Substitutions in an antibody Fv against a PhoU-like protein

The target was the phosphate transport system regulatory protein PhoU-like protein from Lactobacillales.

Target sequence: MLRSQFEEDLEKLHNQFYAMGQEVLSQINRTVRAFVTHDRDLAKEVIEQDAEVNEYELKLEKKSFEIIALQQPVSQDLRTVLTVLKAVSDLERMGDHAVSIAEATIRMKGEERIPAVEEEIKKWDEMLKIS

Starting Fv, numbered sequentially along each chain: VH: QVQLQQSGAELVKPGASVKLSCKASGYTFTYDLTYWVKQRPGQGLEWIGEILSDIGFKNFNEKFKSKATLTVDKSSSTAYMQLSSLTSEDSAVYYCTRLYENEYWGQGTLVTVSA VL: DIQMTQSPASLSVSVGETVTITCRASENVGTYLAWYQQKQGKSPQLLVYAASKLADGVPSRFSGSGSGTQYSLKINSLQSEDFGSYYCQHSYRIPLTFGGGTKLEIK

Co-folded model of the target and the binder:
Amino acid sequence: MLRSQFEEDLEKLHNQFYAMGQEVLSQINRTVRAFVTHDRDLAKEVIEQDAEVNEYELKLEKKSFEIIALQQPVSQDLRTVLTVLKAVSDLERMGDHAVSIAEATIRMKGEERIPAVEEEIKKWDEMLKIS
Amino acid sequence: QVQLQQSGAELVKPGASVKLSCKASGYTFTYDLTYWVKQRPGQGLEWIGEILSDIGFKNFNEKFKSKATLTVDKSSSTAYMQLSSLTSEDSAVYYCTRLYENEYWGQGTLVTVSA
Amino acid sequence: DIQMTQSPASLSVSVGETVTITCRASENVGTYLAWYQQKQGKSPQLLVYAASKLADGVPSRFSGSGSGTQYSLKINSLQSEDFGSYYCQHSYRIPLTFGGGTKLEIK
């Protein structure tokens, strides 16, 4: 009975994590397109949409802490929940980089190189390869 | 005046690989996004994936992730797509598109996979 | 994947008529919706981006509208050069997907 509830909660946690991951990947795609097209309107939309990613992060963190506090998982079960919590932090950081690039797009004047943006995009590439 | 010139038609056997090219002329972009589109005869369009110039950042349609390899040679302003383990399902016209402020399309490359 | 459903699949009309092509997304794609024209034997060309903005050089007789999951491309006073195939496409998330297309033929 209690074990069945834990497995149900863990499944919901994984589904929400997957949804967050899909949203972050989509945000990155939208940001790259805004950047290469110099589309300030699209960049503003990406910034406004970041609230959705932040909402996923808050919900996932809250759910993870509730599972730990109420169901007191041990050993492998605890590692599973902690892995999700750490991965959520990584996804949120990727979203923050997407917002930073969208902000740079709004301020971009012509075809100038922006080394800070290049570094942020390289960080995404490394994060996506590792995950 | 930007023009995209794709490589010529390919007739290849099942199981082989082919490397398609897409050369830009007219000027050099600092950051452009090259993406590839598949169109089978009488069928719609499928987005394959994309690569960001200079940086090499890539995204793929999962359907094509193990099929296609994307690269860019900035010195020649040429993007490449390699298709591996070809089957009859891969017979199509393949378009390159380069996105930098505006969207530019190549003329397409016909790939025919025939035993 | 987001499914893009276009209708009609084909349409036979006369020069001077007004045509509306529709596109339904299986999920909300917001303003991340484009329309392309493909003439026989040619590559696709962008007509409309951001749901309603005309690409450079596109005649004002073309217009895009819609939001959420429902979008339309309207062609007022059809010209002979407008015949061909039309595709909607979303860029909201990976993978980008196209509608099945609408073939516009002269009556």

All structures, and all judgments of whether binding rose, fell or held, were computed rather than measured.

The first design combined heavy-chain D54T+L99V with light-chain Y32F+S91N. Heavy-chain D54 had formed a salt bridge with target R113, and L99 had touched target V36 and T37. Light-chain Y32 had hydrogen-bonded to target E45 and Q49, while S91 made little contact. With these substitutions included, the binder was predicted to track the starting template closely, and they were dropped. Those bonds and the T37 contact disappeared, but light-chain N91 reached target N29 and R33, and new salt bridges elsewhere may have compensated.

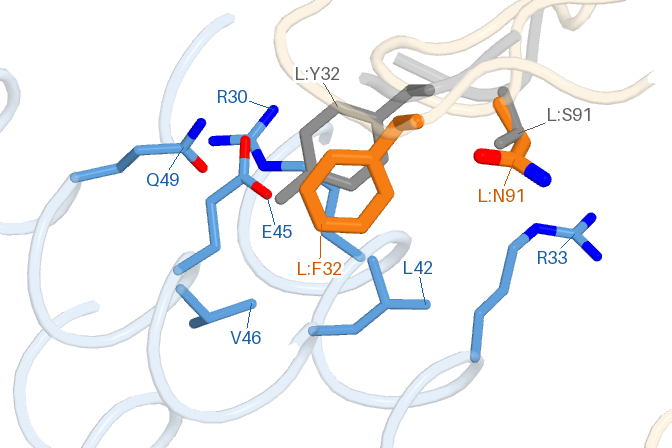
Light-chain Y32F+S91N near target R30, R33, E45 and Q49, with old side chains gray, new ones orange and target residues blue. The close-ups each come from a single predicted structure, whose polar contacts are dashed; a bond that most other predictions lack is treated as absent in the text.

Light-chain G30R+S91D changed two residues that had scarcely engaged the target. Under this pair, the modelled interface became stronger, and the design became the template. The arginine formed salt bridges with target E23 and E52, despite lying near target R30, and the aspartate's backbone bonded to target N29. Charge pairing may have helped in this setting, but neither substitution was tested alone.

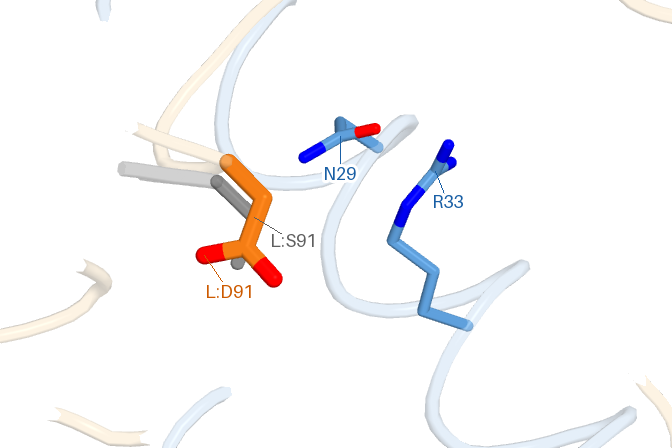
Light-chain S91D beside target N29 and R33.

Heavy-chain L99Y replaced the leucine lying against target V36 and T37. This change sharply decreased predicted affinity and was discarded. No reliable binding arrangement emerged, so there were no contacts to explain the loss.

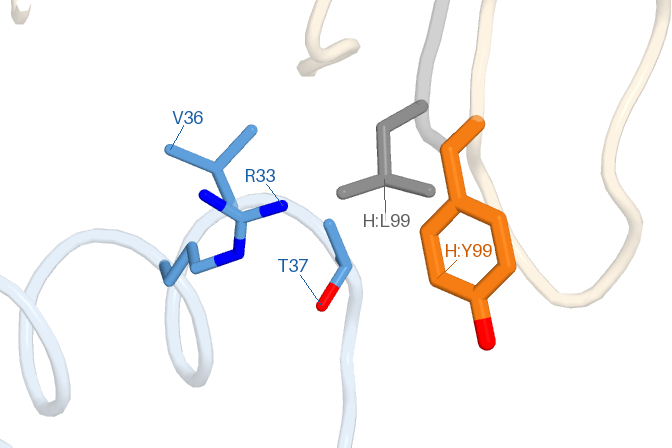
Heavy-chain L99Y with target R33, V36 and T37.

Heavy-chain I55L came with the light-chain reversal D91S. The isoleucine had rested on target E118 and I121, and the aspartate had bonded to target N29. Once both were in the sequence, predicted affinity was higher, and both were kept. The leucine held the same partners and the serine hydrogen-bonded to target R33, although heavy-chain salt bridges to target R33 and R113 were lost. The contacts did not clearly explain the gain.

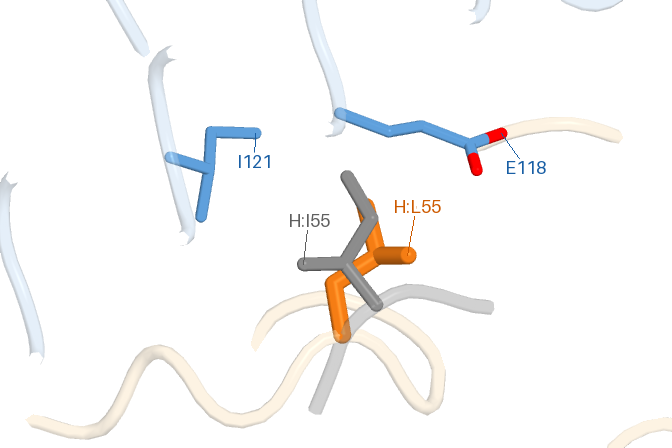
Heavy-chain I55L against target E118 and I121.

The next design joined heavy-chain Y35W+L55I to light-chain T31V+Y32D. Heavy-chain Y35 and light-chain T31 had lacked steady contacts, heavy-chain L55 had touched target E118 and I121, and light-chain Y32 had touched target R30 and L42 while bonding to E45 and Q49. The modelled complex bound more tightly than the template and replaced it. Light-chain D32 formed salt bridges with target R30 and R33, and light-chain V31 met target E45. Heavy-chain W35 only grazed target R33, and the restored isoleucine touched target I121. An acid beside two arginines was a plausible contributor, though not an isolated one.

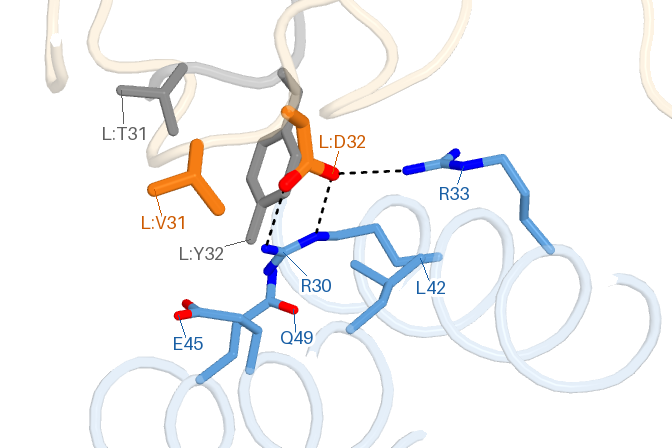
Light-chain T31V+Y32D among target R30, R33, L42, E45 and Q49.

Heavy-chain W35Y and light-chain R30G restored two starting residues, removing the tryptophan near target R33 and the arginine paired with target E23 and E52. When both were made, predicted binding stayed put, as did the template. The tyrosine also grazed target R33, and the glycine made no lasting contact, suggesting that the arginine's salt bridges were dispensable here.

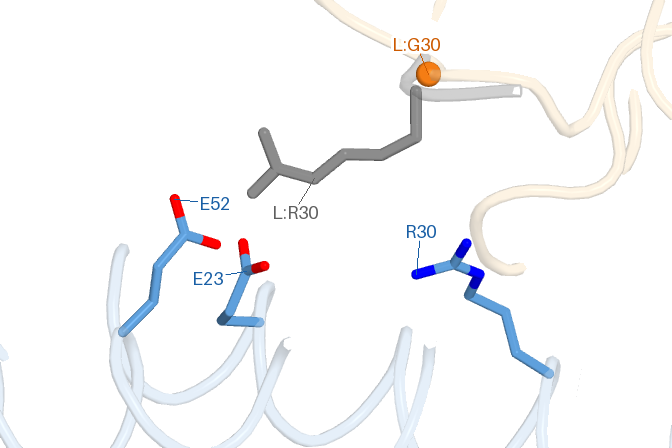
Light-chain R30G with target E23, R30 and E52.

Heavy-chain Y31R+L33F+L99F+E101F altered two loops. Y31 had touched target F35 and R113 and bonded to E118 and the I114 backbone. The leucines had covered target V32, R33, V36 and T37, and the glutamate had bonded to target V36 and H38. With this set included, the binder was expected to match the template, which was retained. Heavy-chain R31 touched target F35 and paired with E118, heavy-chain F33 kept the leucine's partners, and the other phenylalanines found no steady hold. The new salt bridge may have offset the losses.

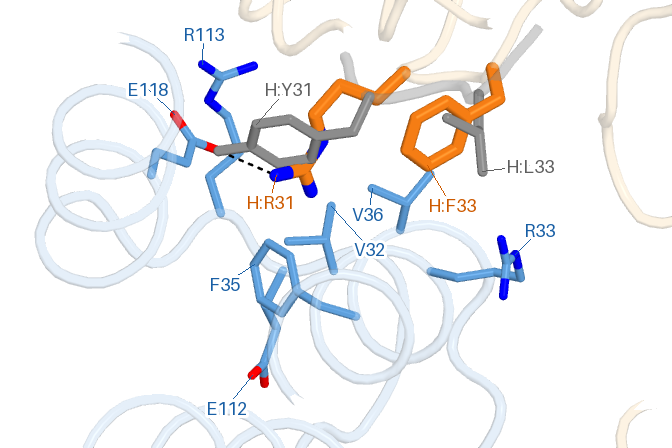
Heavy-chain Y31R+L33F near target V32, F35, V36 and E118.

Heavy-chain D54I and light-chain R30K replaced an aspartate paired with target R113 but close to E118, and the arginine bridging target E23 and E52. Under these substitutions, the computed interface became neither stronger nor weaker, and neither was kept. The isoleucine lay against target E118 and I121, while the lysine retained only the bridge to target E52. New packing and reduced repulsion may have balanced the lost bridges.

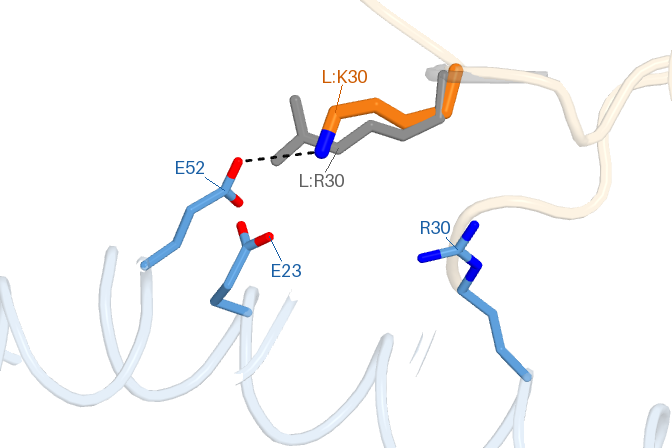
Light-chain R30K beside target E23, R30 and E52.

In heavy-chain E50K+L52N+I55T+Y100T, the outgoing leucine and isoleucine had both touched target I121, the leucine also reaching V32, while the other two made little contact. The combination greatly decreased predicted affinity and was rejected. The binder could not be placed with confidence. Polar side chains facing a hydrophobic patch, or the charge reversal, might have been responsible.

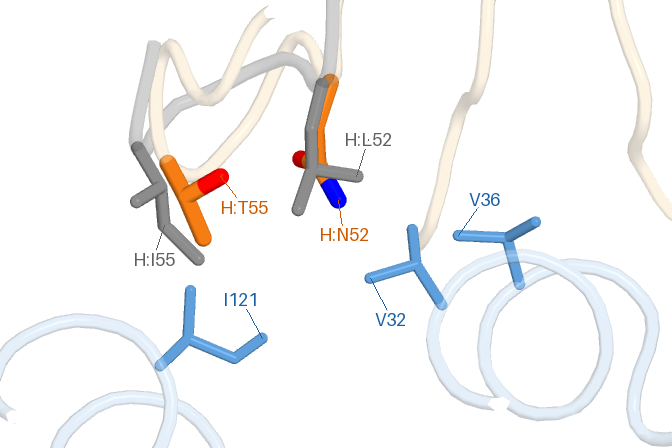
Heavy-chain L52N+I55T laid onto the template's pose, near target V32, V36 and I121.

Heavy-chain D54V changed only the aspartate between target R113 and E118. Once it was in the sequence, predicted affinity was essentially unchanged, and the template stood. The valine rested on target E118. Losing an attraction and a repulsion together probably came out about even.

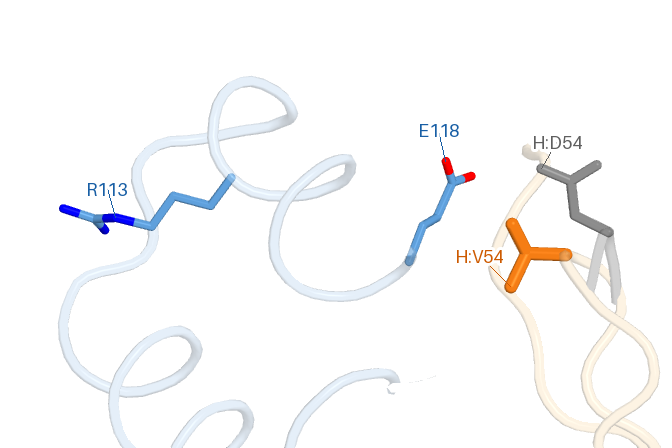
Heavy-chain D54V with target R113 and E118.

Heavy-chain L52E put an acid in place of the leucine touching target V32 and I121. The resulting complex was predicted to bind more tightly and became the template. The glutamate lay against target V36, as heavy-chain Y31 now did, and heavy-chain T30 bonded to the backbone of target E111. Since the glutamate formed no salt bridge, the benefit may have come from a resettling of the neighbouring loop.

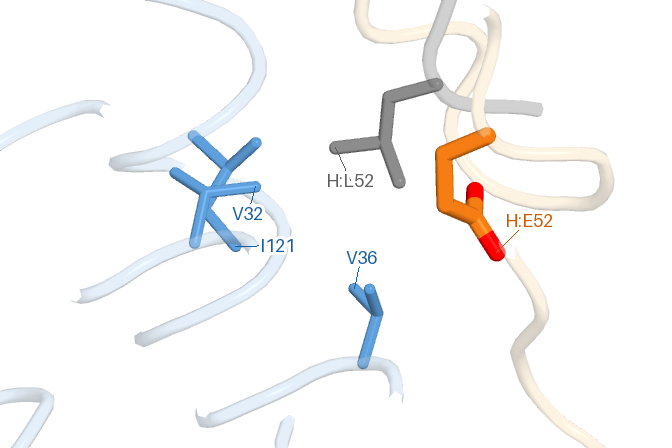
Heavy-chain L52E among target V32, V36 and I121.

Light-chain Y92Q removed a ring that had spanned target E23, S26, R30 and Q49, hydrogen-bonding to E23 and Q49. When it was made, predicted binding went down, so the tyrosine stayed. The glutamine bonded only to target S26, apparently unable to replace the ring's broad surface and the reach of its hydroxyl.

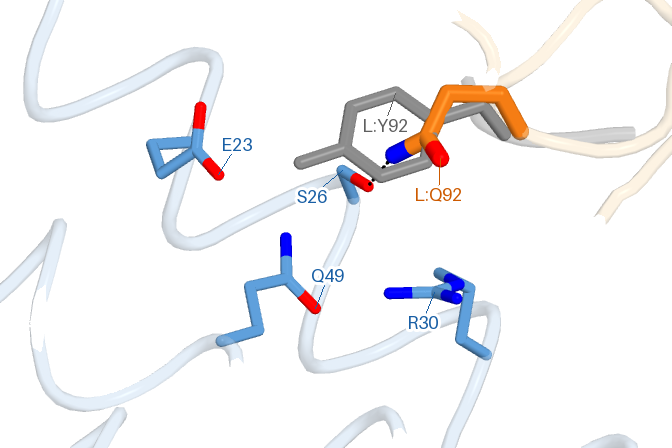
Light-chain Y92Q with target E23, S26, R30 and Q49.

Heavy-chain F29L+Y100F was combined with light-chain R30P+Y92D. Heavy-chain F29 had touched target E111, and Y100 had bonded to target H38 and E111. Light-chain R30 had paired with target E52, and Y92 had bonded to target E23 and Q49. With these included, the binder was predicted to fall far short of the template and was set aside. No dependable structure of the complex resulted. Lost tyrosine bonds or a proline-distorted loop were possible causes.

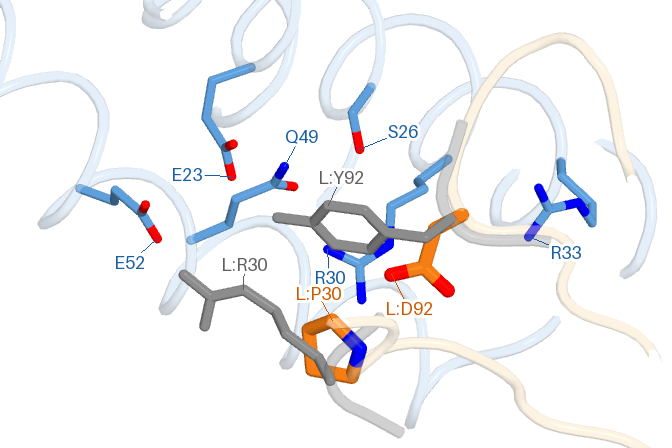
Light-chain R30P+Y92D laid onto the template's pose, near target E23, S26, R30, Q49 and E52.

Heavy-chain Y31D+W35E replaced the tyrosine that had covered target F35 and V36 and bonded to I114 and E118, along with the tryptophan near target R33. Under this pair, the modelled interface became much weaker, and the design was dropped. The binder sat differently, with heavy-chain D31 paired to target K44 and close to target D41. A short acid probably could not anchor the loop as the ring had, though the glutamate may also have contributed.

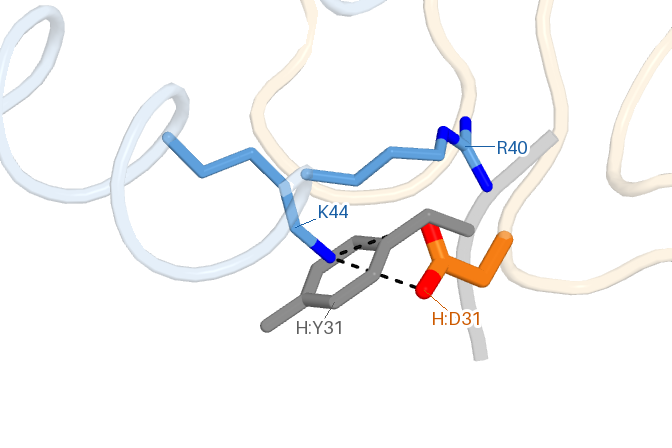
Heavy-chain Y31D near target R40 and K44, with the template laid onto the new pose.

Heavy-chain Y31F and light-chain D32Q changed that same tyrosine and the aspartate paired with target R30. Together they markedly decreased predicted affinity and were not kept. The phenylalanine preserved the packing without the hydrogen bonds, and the glutamine touched target R30 without a salt bridge. Packing alone seemed insufficient at one or both sites.

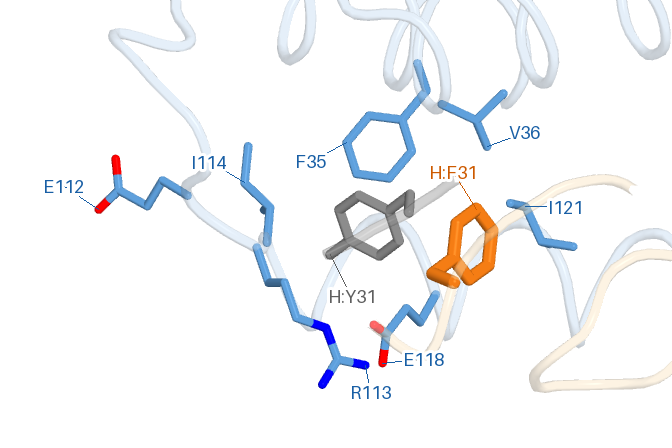
Heavy-chain Y31F among target F35, V36, I114, E118 and I121.

Heavy-chain Y31Q and light-chain D32T again replaced these partners of target E118 and R30. Once both were present, computed affinity was far lower, and the template remained. The glutamine bonded only to the backbone of target E112, and the threonine to target R30. These neutral hydrogen bonds apparently did not make up for the lost tyrosine contacts and charge pair.

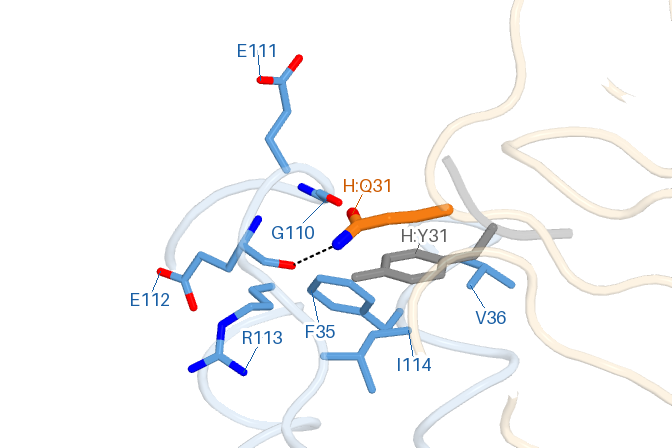
Heavy-chain Y31Q near target F35, V36, E112 and I114.

Heavy-chain E52L+D54R came with light-chain R30G+V31T. In that order, the outgoing residues had contacted target V36, R113, E52 and E45. The modelled complex bound much less tightly than the template and was rejected. The leucine met target V32, the arginine paired with target E118, the glycine lost contact and the threonine bonded to target E45. Heavy-chain T30 and Y31 lost the contacts gained under L52E, so that reversal probably contributed.

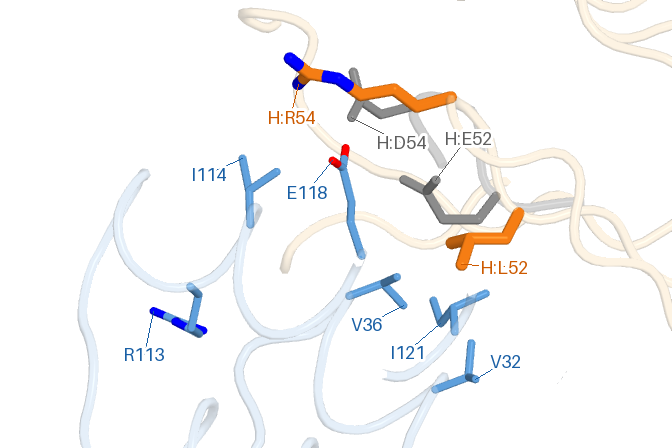
Heavy-chain E52L+D54R with target V32, V36, R113 and E118.

The best design was therefore the template carrying heavy-chain Y35W+L52E and light-chain G30R+T31V+Y32D. It was predicted to bind far better than the starting Fv, through a confidently modelled interface.

Its sequence: VH: QVQLQQSGAELVKPGASVKLSCKASGYTFTYDLTWWVKQRPGQGLEWIGEIESDIGFKNFNEKFKSKATLTVDKSSSTAYMQLSSLTSEDSAVYYCTRLYENEYWGQGTLVTVSA VL: DIQMTQSPASLSVSVGETVTITCRASENVRVDLAWYQQKQGKSPQLLVYAASKLADGVPSRFSGSGSGTQYSLKINSLQSEDFGSYYCQHSYRIPLTFGGGTKLEIK

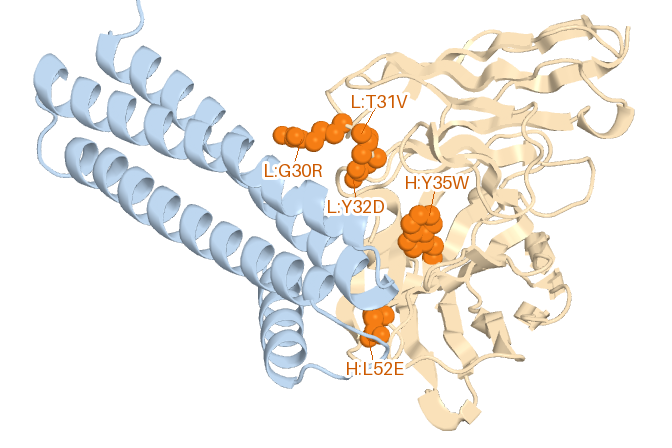
The whole final complex, with the target pale blue, the binder pale orange and side chains that differ from the start as orange spheres.

Overall, the predictions favored tyrosines that both packed and hydrogen-bonded: light-chain Y92 against target E23, S26 and Q49, and heavy-chain Y31 against target F35, I114 and E118. Only the first was tested alone, and arginine was tolerated at the second in one combination. They also favored glutamate over leucine at heavy-chain 52, beside target V36, and, on evidence from combined substitutions, aspartate at light-chain 32 facing target R30. Hydrophobic heavy-chain I55 and F57 covered the patch around target I121, although F57 was never varied.

Salt bridges from heavy-chain 54 and light-chain 30 appeared optional. The predictions disfavored tyrosine at heavy-chain 99, glutamine at light-chain 92, replacing heavy-chain Y31 and light-chain D32 together, and placing acids at both heavy-chain 31 and 35.